# Side-chain edits in a minibinder against a bacterial cyclase

A phenylalanine in a loop marks the binding site on this cyclase from an Acidimicrobiaceae bacterium. Around it lie nonpolar strand residues, a proline-containing loop and an arginine-bearing helix. The binder is a helical protein of 94 residues. All structures are models, and each edit's effect on binding is computed rather than measured.

Target: MVQRATQSIVVAAAPSAVYSVVVDFDRYCDWVSDLKRIEVIERDDDGRALEVAFRAAAFGRSTKYALRYDYSQAPESLSWHQTWGDVTETMNGSYRFTGSLEVTTIVTYDLEVALAVPVPQFIQARASSRIQRHALVELKTRVEALS

Starting binder: NEEEEFDREIDEFFDAIAAVAGGSSVDSGSVFDFLNLLAPYVTEAENALIDSMSEREGFRLFLRILRRRIAEIDEDDEDEDVELVRAFLRVYRQ

Edits always name binder residues, and each variant is built on and compared with the best design so far.

## Helix 2 and the target's valines

A21→F/N36→E is computed to be unfavorable. Binder F21 reaches target A58 and R61 as well as F59, but binder I17, V20 and F34 lose that phenylalanine, perhaps displaced by the new ring. Binder E36 retains target V87 and V117, placing a charge beside nonpolar groups.

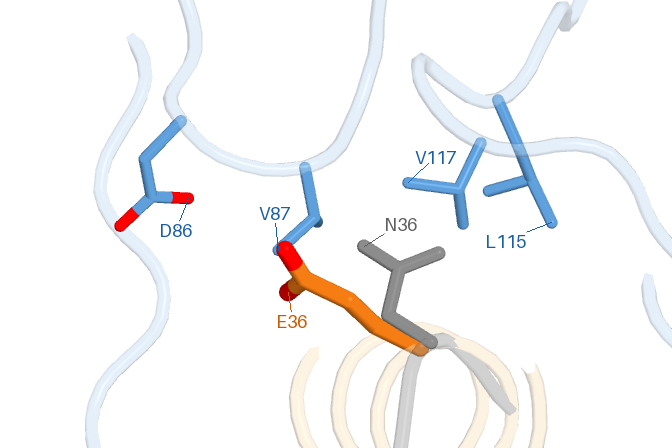
N36→E near target V87, L115 and V117, with the old side chain gray, the new one orange and target residues blue. The close-ups each come from a single predicted structure, whose polar contacts are dashed; only those that persist from model to model count as bonds in the text.

For N36→L/D51→L, the computed effect is strongly unfavorable. Binder L36 meets the same valines as before. Binder L51 still touches target Q121 but cannot make the aspartate's hydrogen bond to its backbone, a plausible contributor to the loss.

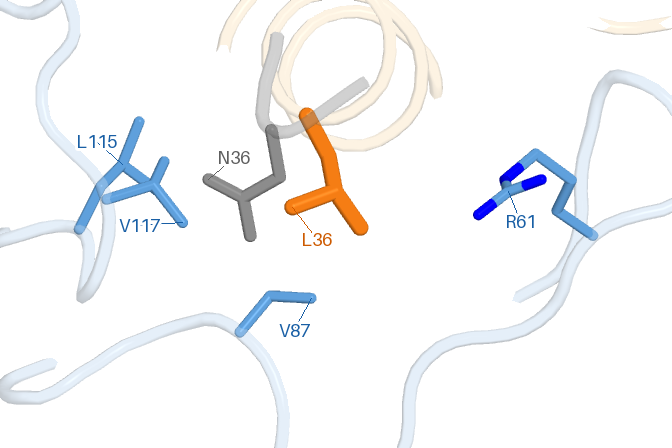
N36→L with target R61, V87, L115 and V117.

L35→I/A39→L is also computed to be unfavorable. Both new side chains add contact with target V119, while binder N36 loses target V117. The larger residue at binder position 39 may crowd this loop, although the pair leaves the cause open.

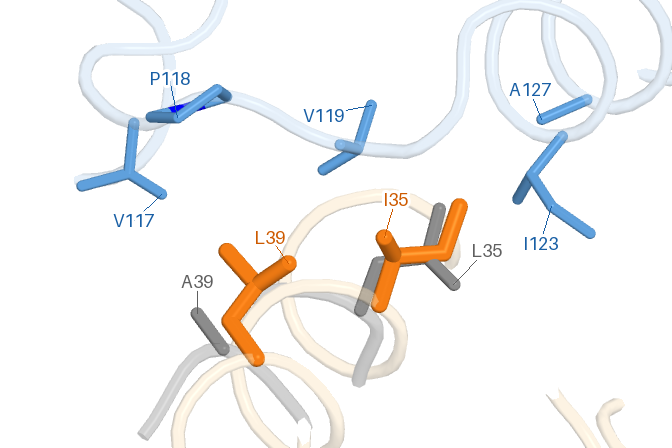
L35→I/A39→L beside target V117, P118, V119 and I123.

## The proline loop

The single edit N47→V is computed to be favorable and is carried forward. The asparagine touched only target P120, whereas the valine lies along P118, V119 and P120. A small nonpolar side chain probably suits these hydrocarbon surfaces better than an amide. Binder F6 and I10 also gain contact with target F122.

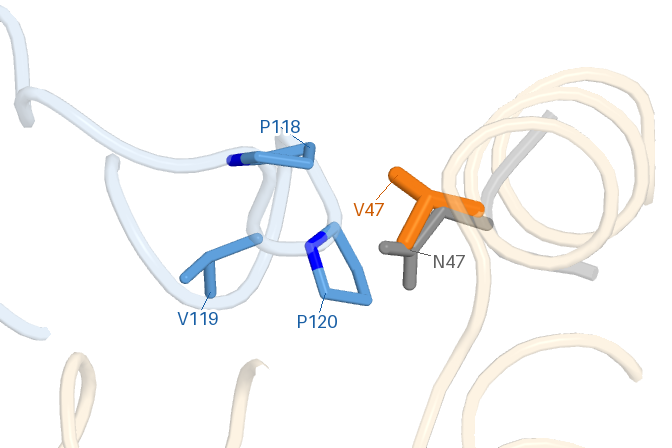
N47→V against target P118, V119 and P120.

## The strand face and the target helix

F32→H/L37→W comes out as unfavorable in the computation. Binder H32 keeps target V113, L115 and I131 but loses T88, and brings a polar ring into largely nonpolar surroundings. Binder W37 adds target F59 to its R61 contact, while the salt bridge from binder D33 to that arginine disappears. Either edit could be responsible.

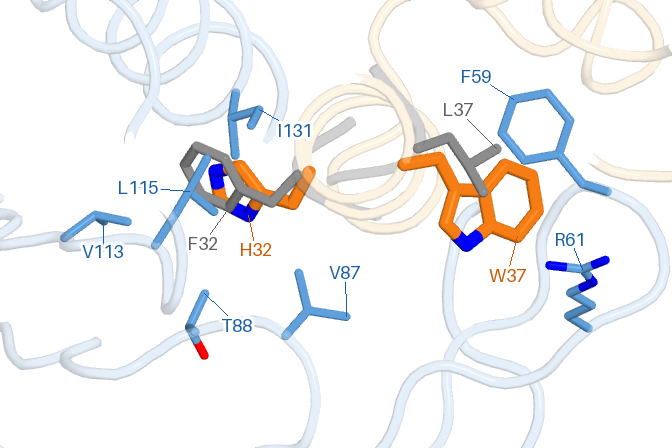
F32→H/L37→W among target F59, R61, V113, L115 and I131.

The computed result for F59→V/F62→A is unfavorable. Binder V59 keeps target F122 but loses I123, and binder A62 has no lasting contact where the phenylalanine covered target P120 and I123. Shrinking both residues probably leaves this nonpolar patch underfilled.

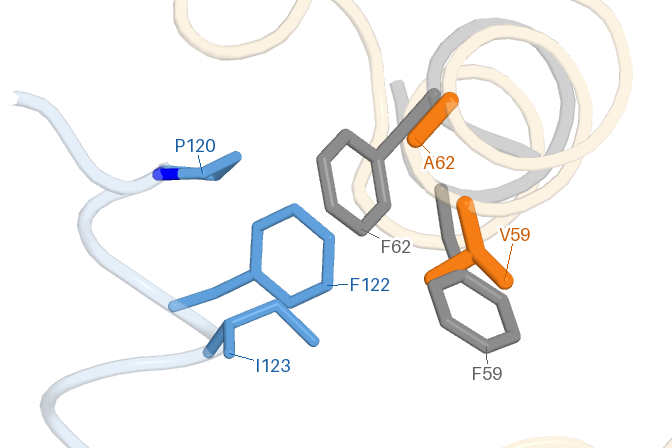
F59→V/F62→A opposite target P120, F122 and I123.

V26→Y/F32→I is computed to be unfavorable too. Binder position 26, previously only grazing the target, gains a backbone hydrogen bond to target H134. Binder I32 keeps target I131 and picks up V87, but gives up T88, V113 and L115, so its shape may fit poorly. The salt bridge from binder D33 to target R61 is again lost.

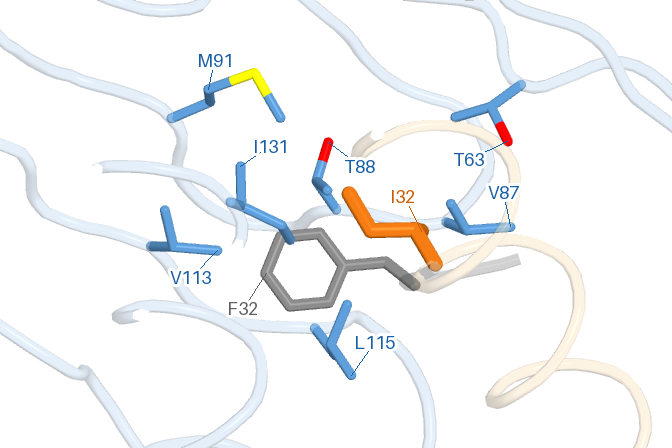
F32→I with target V87, T88, V113, L115 and I131.

With G29→T/F59→L, the computed change is favorable, and both edits are kept. The glycine scarcely reached target T63 and V87, while the threonine rests against Y65 and M91, apparently filling vacant space. Binder L59 holds target F122 and releases I123, which binder F13 now touches. The edits' separate contributions are unknown.

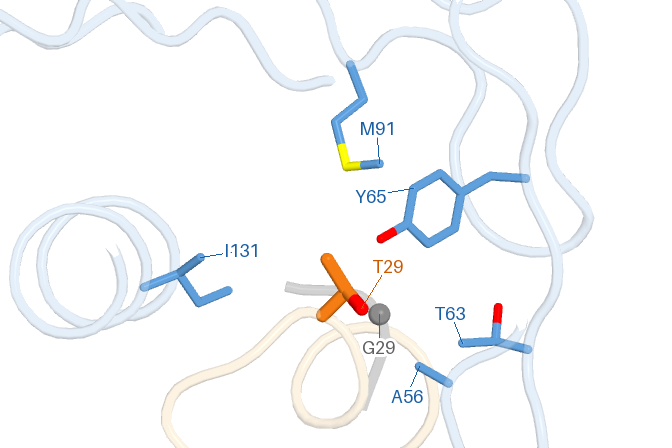
G29→T near target T63, Y65 and M91.

L35→I, now alone, is computed to be neutral and is not retained. The side chain trades target L115 for V119 and keeps I123, a roughly even nonpolar exchange. This points to A39→L as the liability in the earlier pair, though the surrounding design has since changed.

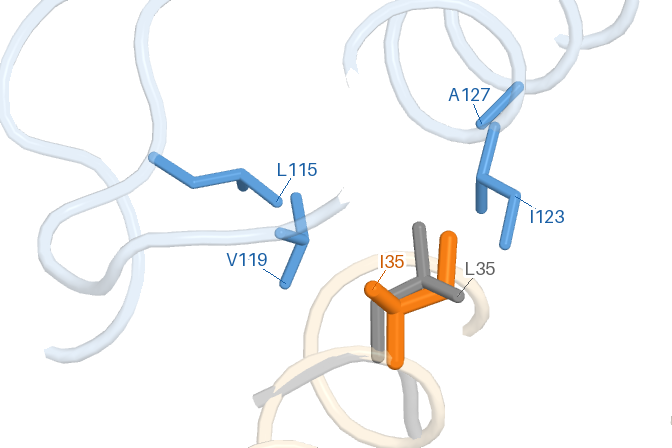
L35→I beside target L115, V119 and I123.

F32→L/P40→K is computed to be favorable and becomes the best design so far. Binder L32 keeps target L115 and I131 while losing T88 and V113, and neither residue at binder position 40 makes a persistent contact. The contacts do not explain the gain. Replacing proline might stabilize helix 2, but neither edit is tested alone.

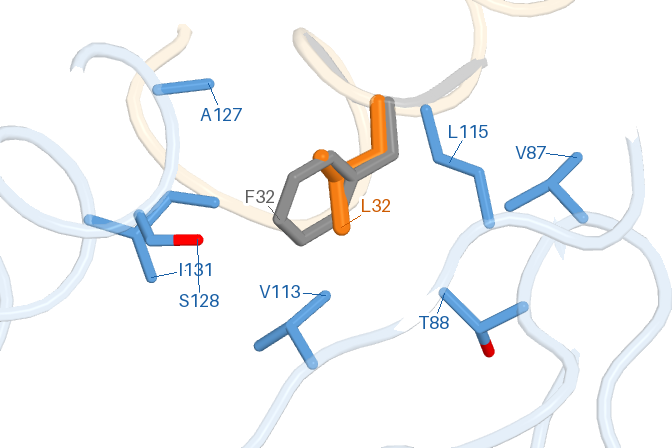
F32→L with target T88, V113, L115 and I131.

## Around target F122 and I123

F6→L/A39→E is computed to be highly unfavorable. Binder L6 loses the phenylalanine's contact with target F122. Binder E39 meets target V117, putting a charge against a nonpolar loop that the alanine only brushed. Both changes may contribute, and binder I17 and V26 also lose target F59.

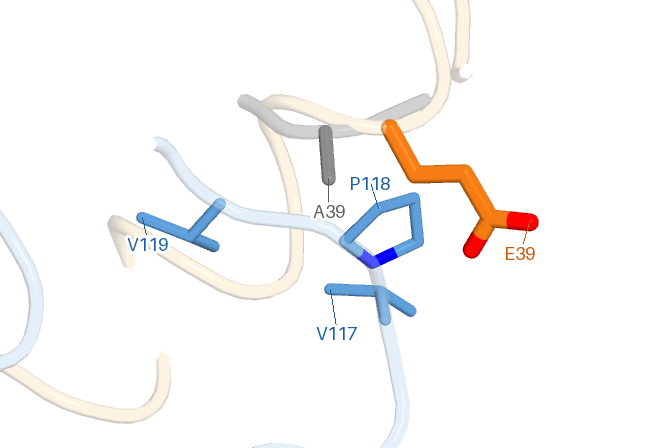
A39→E next to target V117, P118 and V119.

The computation finds F6→Y/F62→Y neutral, and the edits are not adopted. Binder Y6 still meets target F122, and binder Y62 still covers target P120 and I123. The rings apparently do the same work with a hydroxyl attached.

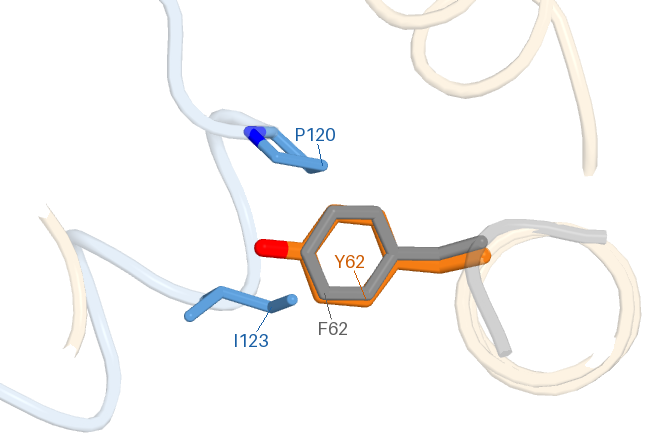
F62→Y against target P120 and I123.

An unfavorable effect is computed for F34→Y/L59→F. Binder Y34 retains only a marginal contact with target F59, suggesting that a hydroxyl is less welcome here. The restored binder F59 touches target F122 as the leucine did, but binder F13 loses target I123. The two effects cannot be separated.

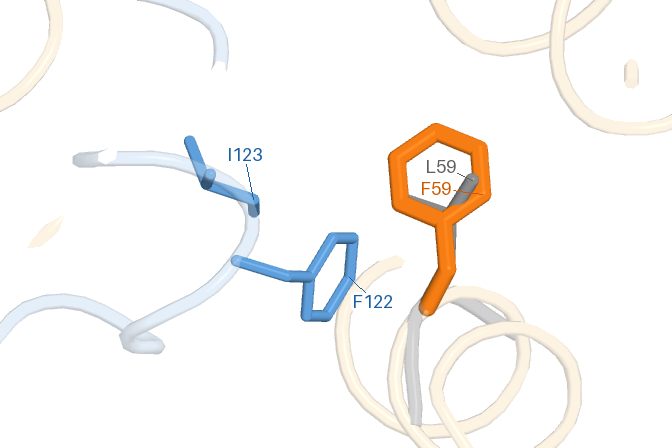
L59→F beside target F122 and I123.

E55→K alone is computed to be strongly unfavorable. The glutamate lay against target F122, and in the starting design it also formed a salt bridge with target R126. Lysine may be repelled by that arginine, but the variant cannot be placed reliably on the target, so its contacts are unknown.

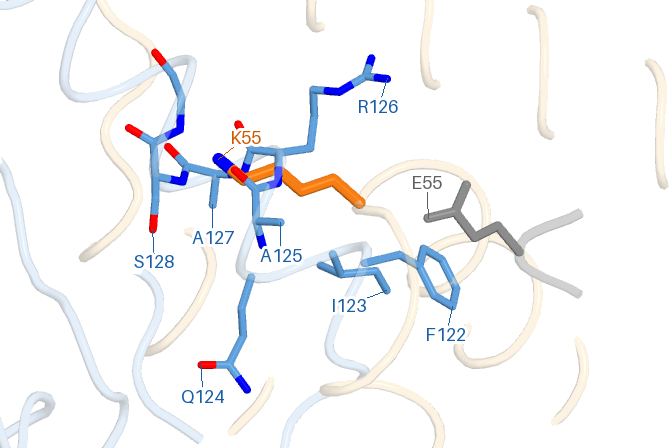
E55→K, laid onto the earlier design's pose, near target F122, I123 and R126.

L35→T is computed to be unfavorable. The threonine keeps target I123 but loses L115, without gaining V119 as isoleucine did. This position appears to need a larger, fully nonpolar side chain.

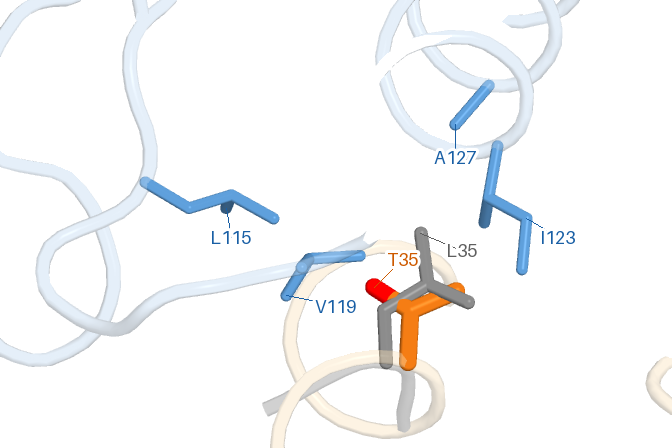
L35→T with target L115, V119 and I123.

## The complete interface

The best design overall carries G29→T/F32→L/P40→K/N47→V/F59→L. It is computed to be much more favorable than the starting binder, and its interface is predicted with confidence.

Final binder: NEEEEFDREIDEFFDAIAAVAGGSSVDSTSVLDFLNLLAKYVTEAEVALIDSMSEREGLRLFLRILRRRIAEIDEDDEDEDVELVRAFLRVYRQ

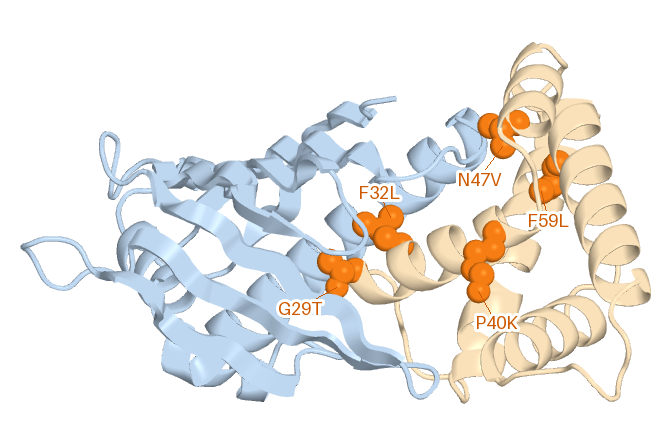
The whole final complex, with the target pale blue, the binder pale orange and side chains that differ from the start as orange spheres.

The predictions favor broad nonpolar coverage of the target. Binder V47, the only gain traced to a single edit, lies along target P118 to P120. Binder position 35 takes leucine or isoleucine against target I123, and positions 6 and 62 take phenylalanine or tyrosine against target F122 and P120, respectively. Binder T29, L32 and L59 suit the strand face and target helix, with support only from paired edits. Target F59 is surrounded by binder I17, V20, A21, V26, F34 and L84.

The favored design borders these patches with acids. Binder D7, D11, D15 and D27 pair with target R126 or R130, binder D33 and D81 pair with target R61, and binder D51 hydrogen-bonds to the backbone of target Q121.

The predictions argue most directly against lysine at binder position 55 and threonine at 35. Less certainly, they discourage added bulk at binder positions 21 and 39, acids at 36 and 39, shrinking the rings at 6 and 62, and removing the hydrogen bond at 51.